Student: The target is the Era-type G domain of the GTPase Era from Fusobacterium nucleatum subsp. nucleatum.

Target sequence: KAGFIAVVGRPNVGKSTLINKLVSEKVAIVSDKAGTTRDNIKGILNFKDNQYIFIDTPGIHKPQHLLGEYMTNIAVKILKDVDIILFLIDASKPIGTGDMFVMDRINENSKKPRILLVNKVDLISDEQKEEKIKEIEEKLGKFDKIIFASGMYSFGISQLLEALDPYLED

Starting minibinder: NRLEYLAEVIKQAIAYIPELSQEIKRLAREYIASGGDPEIKDRLMTAIDTNIEVINTLPIAIRDVREELQ

A model of the two together, with the target as the first chain:
Amino acid sequence: KAGFIAVVGRPNVGKSTLINKLVSEKVAIVSDKAGTTRDNIKGILNFKDNQYIFIDTPGIHKPQHLLGEYMTNIAVKILKDVDIILFLIDASKPIGTGDMFVMDRINENSKKPRILLVNKVDLISDEQKEEKIKEIEEKLGKFDKIIFASGMYSFGISQLLEALDPYLED
Amino acid sequence: NRLEYLAEVIKQAIAYIPELSQEIKRLAREYIASGGDPEIKDRLMTAIDTNIEVINTLPIAIRDVREELQ
Repeated sequence: KAGFIAVVGRPNVGKSTLINKLVSEKVAIVSDKAGTTRDNIKGILNFKDNQYIFIDTPGIHKPQHLLGEYMTNIAVKILKDVDIILFLIDASKPIGTGDMFVMDRINENSKKPRILLVNKVDLISDEQKEEKIKEIEEKLGKFDKIIFASGMYSFGISQLLEALDPYLED
Repeated sequence: NRLEYLAEVIKQAIAYIPELSQEIKRLAREYIASGGDPEIKDRLMTAIDTNIEVINTLPIAIRDVREELQ
């Protein structure tokens, strides 16, 4: 089975660390066509007869008017093409307007399964974790699965793969 | 006009990359001077990640220009 997974989140939530931790091989793909999904393939994990193709998306922020719009359009095209959306947040930071903006783009552009990976839980207390869960429900809404992981991904990876497996295609 | 739009996107990316590079240098110095302040580290890593995202956008935009000229 194989599946395309869009990895979404603000800068510095741990997307690169996750991909580097998971992938068996890094892939550089060059296309003559204007594309989004194939241009952004960051890595492929082959595990137990499954293939997980991780697609990075630009962090959605608007430092420049036209540049920001262009980067958002790349992200939207990726969200339409993938099989699974993997949304990353930093447990140690408040859920901000940037995170909610990203969620709005997902809601507008995809009905695909969405998994939330709450990263860096090693930086917060158990009480703060309970507060974070409530904040997630209030600001981001429902996810098909919520996974908790450390900042270096020393834990959380096996649960992530188990959450992805039902949505892979033959 | 799409070609003018893409040219402006590329112009903005080319201008923004050195701005981010200067910000990264400033934050790196501030981080060292602070003895490793975690808030400064967070800002530094965010600037680095942002710079990488902008740099990666540039070849996509250039390819879009090539496609538009065909």

Tutor: All the structures and outcomes we discuss are computed predictions about the binding interface, not measurements.

Student: What does D64E/E67N do to the binder?

Tutor: It is predicted to be severely damaging. Binder Asp64 originally hydrogen-bonds to target Tyr70, and binder Glu67 rests against target Lys33. The mutant cannot be placed reliably, so its contacts cannot tell us which mutation is responsible. The starting design remains the parent sequence.

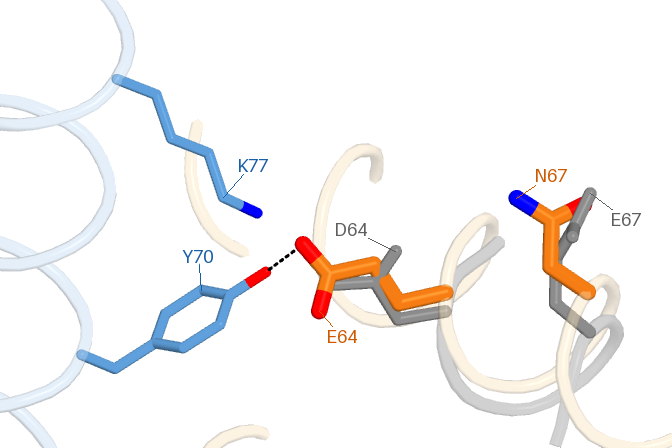
D64E/E67N near target Tyr70 and Lys77, with the old binder overlaid on the new pose, old side chains gray, new ones orange and target residues blue. In every panel, a dashed line is a polar contact in that particular model; the text counts only contacts that most of the models share.

Student: How about Y16V/T57V/I60W?

Tutor: This candidate is predicted to be tolerated, without a gain. Binder Trp60 reaches beyond target Ile74 to residues including Thr37, Lys77 and Ile78, and hydrogen-bonds to Asn40. Binder Val57 adds target Leu67, while position 16 stays peripheral. However, binder Ala13 and Val54 lose hydrophobic contacts, perhaps offsetting the additions. The parent sequence stays.

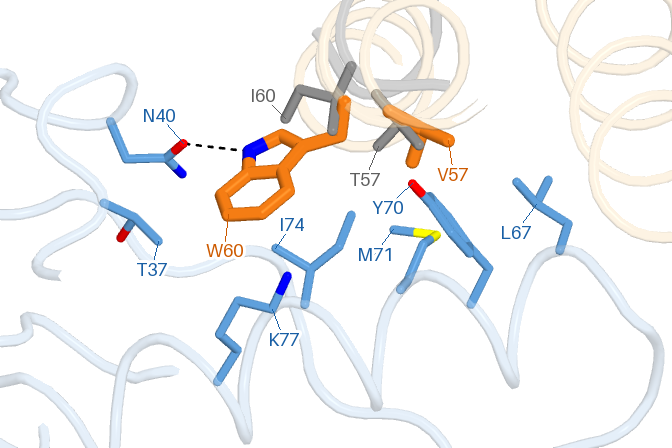
I60W and T57V with target Asn40, Leu67, Tyr70, Met71 and Ile74.

Student: And A13W/N56E/E67H?

Tutor: That is expected to be a weaker binder, with no dependable placement, and is dropped. In the parent sequence, Ala13 sits against target Leu67, where tryptophan may be too bulky. But the Glu67 that meets target Lys33 also changes, as does the binder's noncontacting Asn56, so the cause is uncertain.

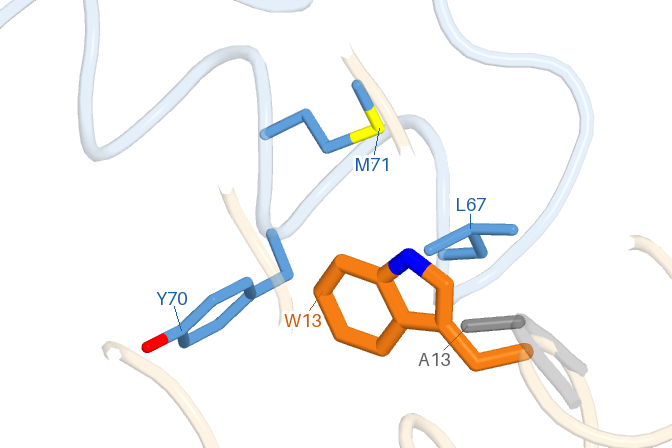
A13W with target Leu67, Tyr70 and Met71.

Student: What happens with Q12L/T46Q/E53Y?

Tutor: It is predicted to be very damaging, and no trustworthy arrangement emerges. Leucine's side chain cannot reproduce binder Gln12's hydrogen bonds to the backbone of target Leu66 and Leu67. Tyrosine cannot form binder Glu53's salt bridge with target Lys15, and needs more room. Either could matter, as could replacing binder Thr46, which only grazes the target. None is kept.

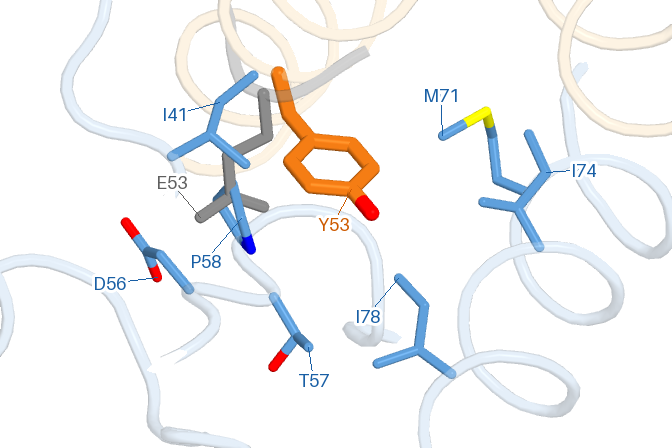
E53Y near target Pro58, Met71 and Ile74, with the old binder overlaid on the new pose.

Student: What about Q12E/E53M/T57I?

Tutor: This is expected to be a stronger binder. Its Met53 gives up the salt bridge and a hydrogen bond to target Gly59, but lies against target Pro58, Gly59 and Met71. Binder Ile57 offers target Tyr70 and Met71 a greasier surface than threonine does, and binder Glu12 preserves the backbone hydrogen bonds. A better hydrophobic match is plausible, though no mutation is isolated. This becomes the parent sequence.

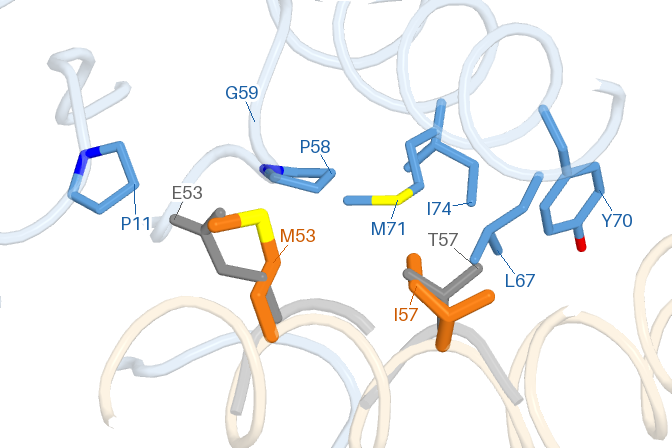
E53M and T57I with target Pro58, Gly59, Tyr70 and Met71.

Student: How does Y5F/K25A/D49E fare?

Tutor: It is predicted to be advantageous, and all three mutations carry forward. Binder Phe5 retains target Leu66 and Tyr70 and adds Glu69. Binder Glu49, like the aspartate, touches target Pro11 and hydrogen-bonds to the Asn12 backbone. Binder position 25 has no lasting contact either way. Such small differences do not clearly explain the gain.

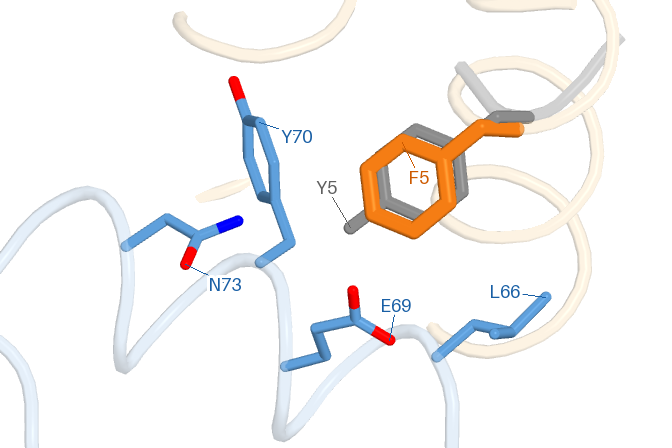
Y5F with target Leu66, Glu69, Tyr70 and Asn73.

Student: And E49H/M53T/I60Q?

Tutor: These are predicted to be tolerated, leaving the parent sequence in place. Binder His49 keeps target Pro11 but hydrogen-bonds to the backbone of Gly59 instead of Asn12. Binder Thr53 still reaches target Met71, and binder Gln60 hydrogen-bonds to target Asn40. Meanwhile, binder Val9 and Ala13 lose target Leu67, and binder Asp42 loses its bond to target Asn12. Gains and losses seem to balance.

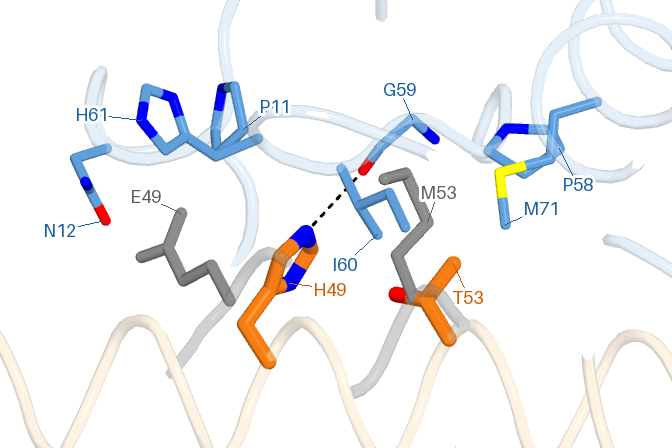
M53T and E49H with target Pro11, Asn12, Gly59, Ile60 and Met71.

Student: What comes of F5Y/E49D/I62L?

Tutor: The predicted effect is neutral, so the parent sequence stands. Binder Tyr5 trades contact with target Glu69 for a hydrogen bond to the Tyr70 backbone. Binder Asp49 holds target Pro11 and Asn12, and binder Leu62 stays off the interface. Since two recent mutations are reversed here without evident cost, neither looks essential.

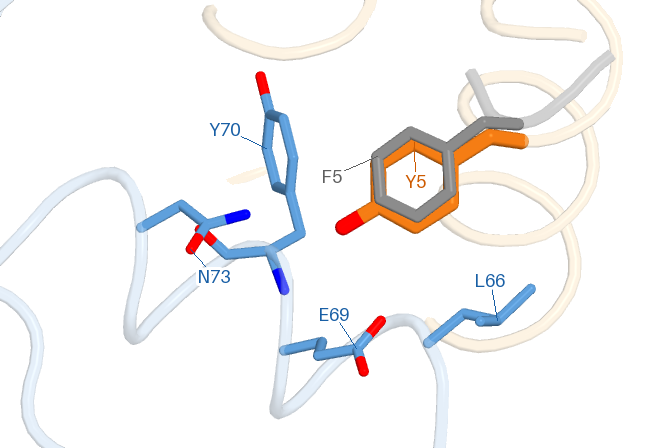
F5Y with target Leu66, Glu69, Tyr70 and Asn73.

Student: What about S21T/K41G/I57T?

Tutor: This candidate is expected to bind about as well as the parent sequence, which is retained. Binder positions 21 and 41 have no consistent target partners before or after. Binder Thr57 keeps target Tyr70 but loses Met71, while binder Ile60 settles against target Ile74. Isoleucine at 57 therefore seems dispensable in this setting.

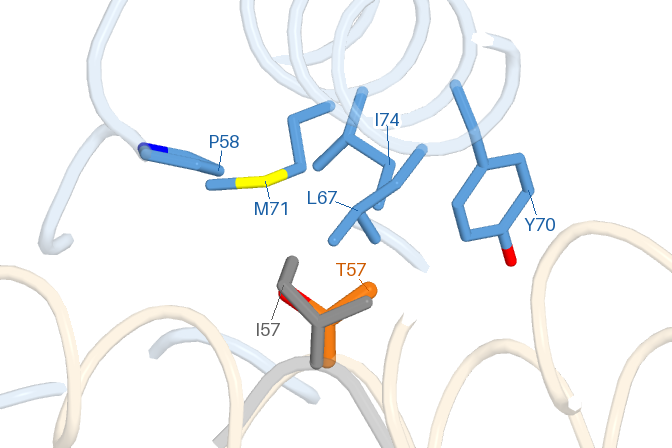
I57T with target Leu67, Tyr70, Met71 and Ile74.

Student: How does Y16R/I52E compare?

Tutor: It is predicted to be tolerated, but brings no advantage and is not adopted. Binder Tyr16 leans on target Pro63 and Gln64, whereas arginine only brushes Leu67. Binder Glu12 picks up a hydrogen bond to target His65, possibly compensating. Neither residue at binder position 52 engages the target steadily.

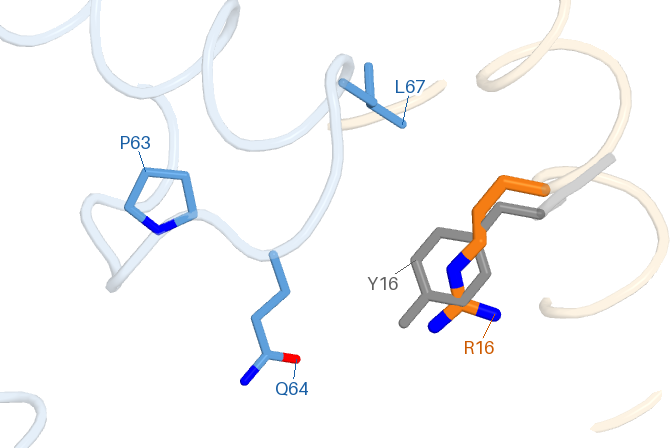
Y16R with target Pro63, Gln64 and Leu67.

Student: And P18G/I60M?

Tutor: The pair is predicted to be advantageous and enters the parent sequence. Binder Ile60 only skims the target, but Met60 nestles against target Ile74, with a backbone hydrogen bond to Tyr70. A flexible hydrophobic chain may fit that surface better. Binder Arg2 also no longer sits near the like-charged target Lys77. Binder Gly18 makes no regular contact, yet removing proline could alter the first helix, so methionine cannot take sole credit.

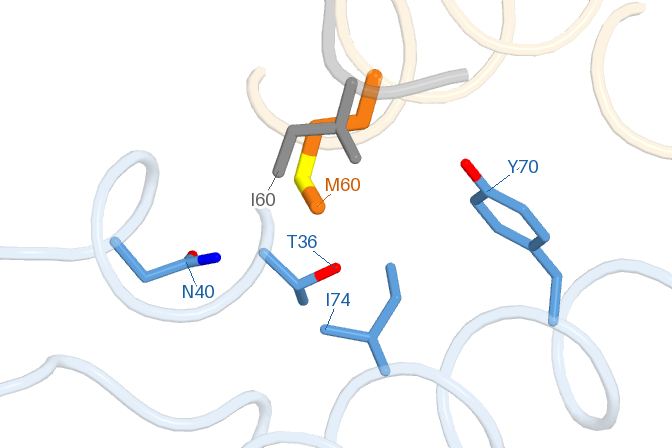
I60M with target Thr36, Asn40, Tyr70 and Ile74.

Student: What does Y16N/I57W/R63N do?

Tutor: A much weaker binder is expected, with no reliable docking, so the parent sequence is unchanged. Tryptophan may crowd the place where binder Ile57 meets target Tyr70 and Met71. The asparagines also remove binder Arg63's charge, which pairs with target Asp39, and binder Tyr16's ring, which touches target Gln64. Any of these could contribute.

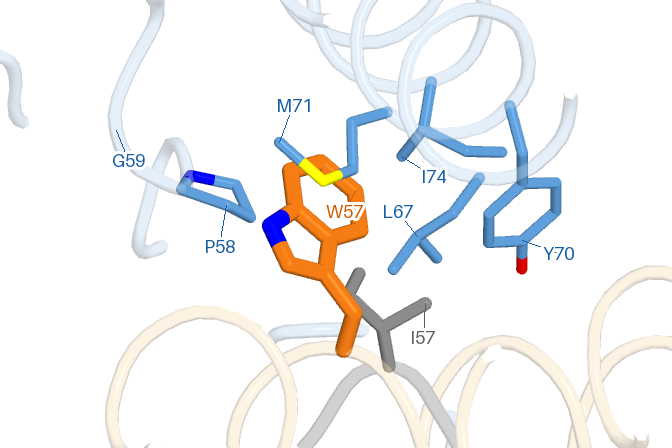
I57W with target Pro58, Leu67, Tyr70, Met71 and Ile74.

Student: How about D42E/E49N/T50E?

Tutor: It is predicted to be damaging and is set aside. Binder Glu42 keeps the salt bridge with target Lys93 but loses the hydrogen bond to Asn12. Binder Asn49 hydrogen-bonds to target Asn12, yet no longer fits closely against it or Pro11. Binder Glu50 gains a hydrogen bond to target His61, apparently too little to compensate.

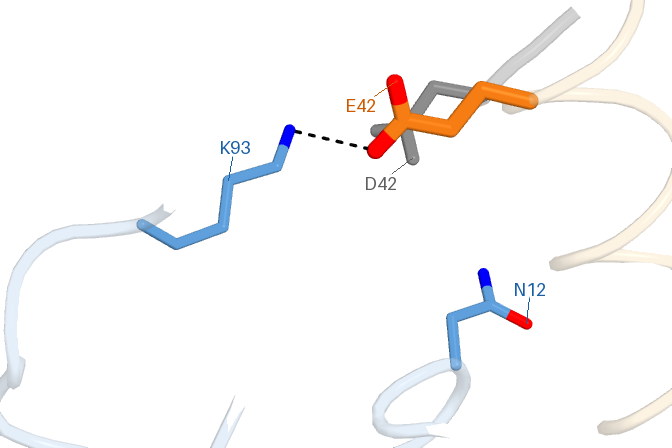
D42E with target Asn12 and Lys93.

Student: And Y16N/T46S/E49T?

Tutor: This candidate is predicted to be severely damaging and is not kept. Binder Thr49 loses the hold on target Pro11 and Asn12, binder Ser46 scarcely reaches Asn12, and binder Asp42 loses its hydrogen bond there. Releasing that loop may explain much of the drop. However, binder position 16 also shifts from target Gln64 to Leu67, which binder Val9 and Ala13 no longer touch.

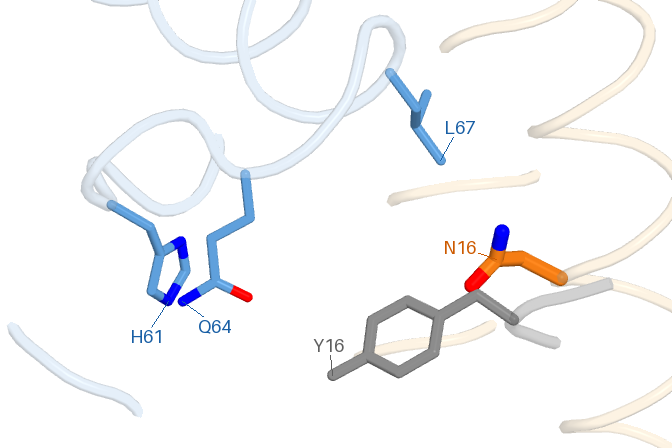
Y16N with target His61, Gln64 and Leu67.

Student: Which design is best overall?

Tutor: The one carrying Y5F/Q12E/P18G/K25A/D49E/E53M/T57I/I60M. It is expected to be a much stronger binder than the start, with moderate confidence in its modelled interface.

Final sequence: NRLEFLAEVIKEAIAYIGELSQEIARLAREYIASGGDPEIKDRLMTAIETNIMVINILPMAIRDVREELQ

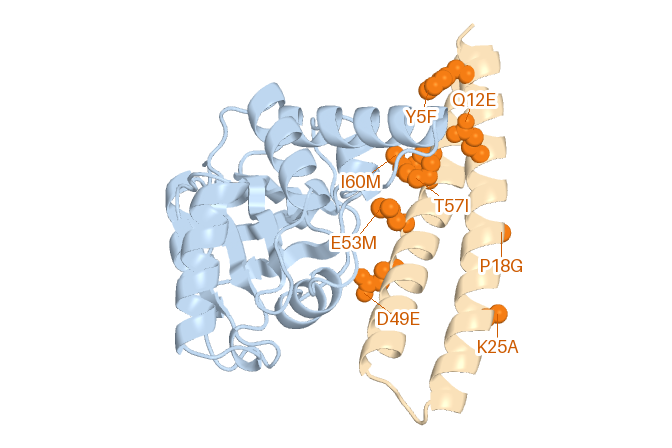
The whole final complex, with the target pale blue, the binder pale orange and side chains that differ from the start as orange spheres.

Student: So what does this target want from a binder?

Tutor: The predictions favor hydrophobic cover over the target's helical Leu66, Leu67, Tyr70, Met71 and Ile74. The binder's first helix supplies an aromatic ring at 5, plus Leu6, Val9 and a small Ala13. Its second supplies Met53, Ile57, Met60 and Ala61, although threonine at 53 or 57 appears in tolerated candidates and position 60 accepts varied side chains.

Around that patch, they favor polar anchors: binder Glu12 or Gln12 for the backbone of target Leu66 and Leu67, binder Asp42 for target Asn12 and Lys93, binder Arg63 for target Asp39, and binder Asp64 for target Tyr70. Binder position 49 does best when it reaches target Pro11 and hydrogen-bonds to nearby backbone, as glutamate, aspartate and histidine do.

They disfavor candidates with large aromatics at binder positions 13, 53 or 57, and those that let go of target Pro11 or replace binder Arg63 or Asp64. Because these mutations come in groups, each warning is an inference.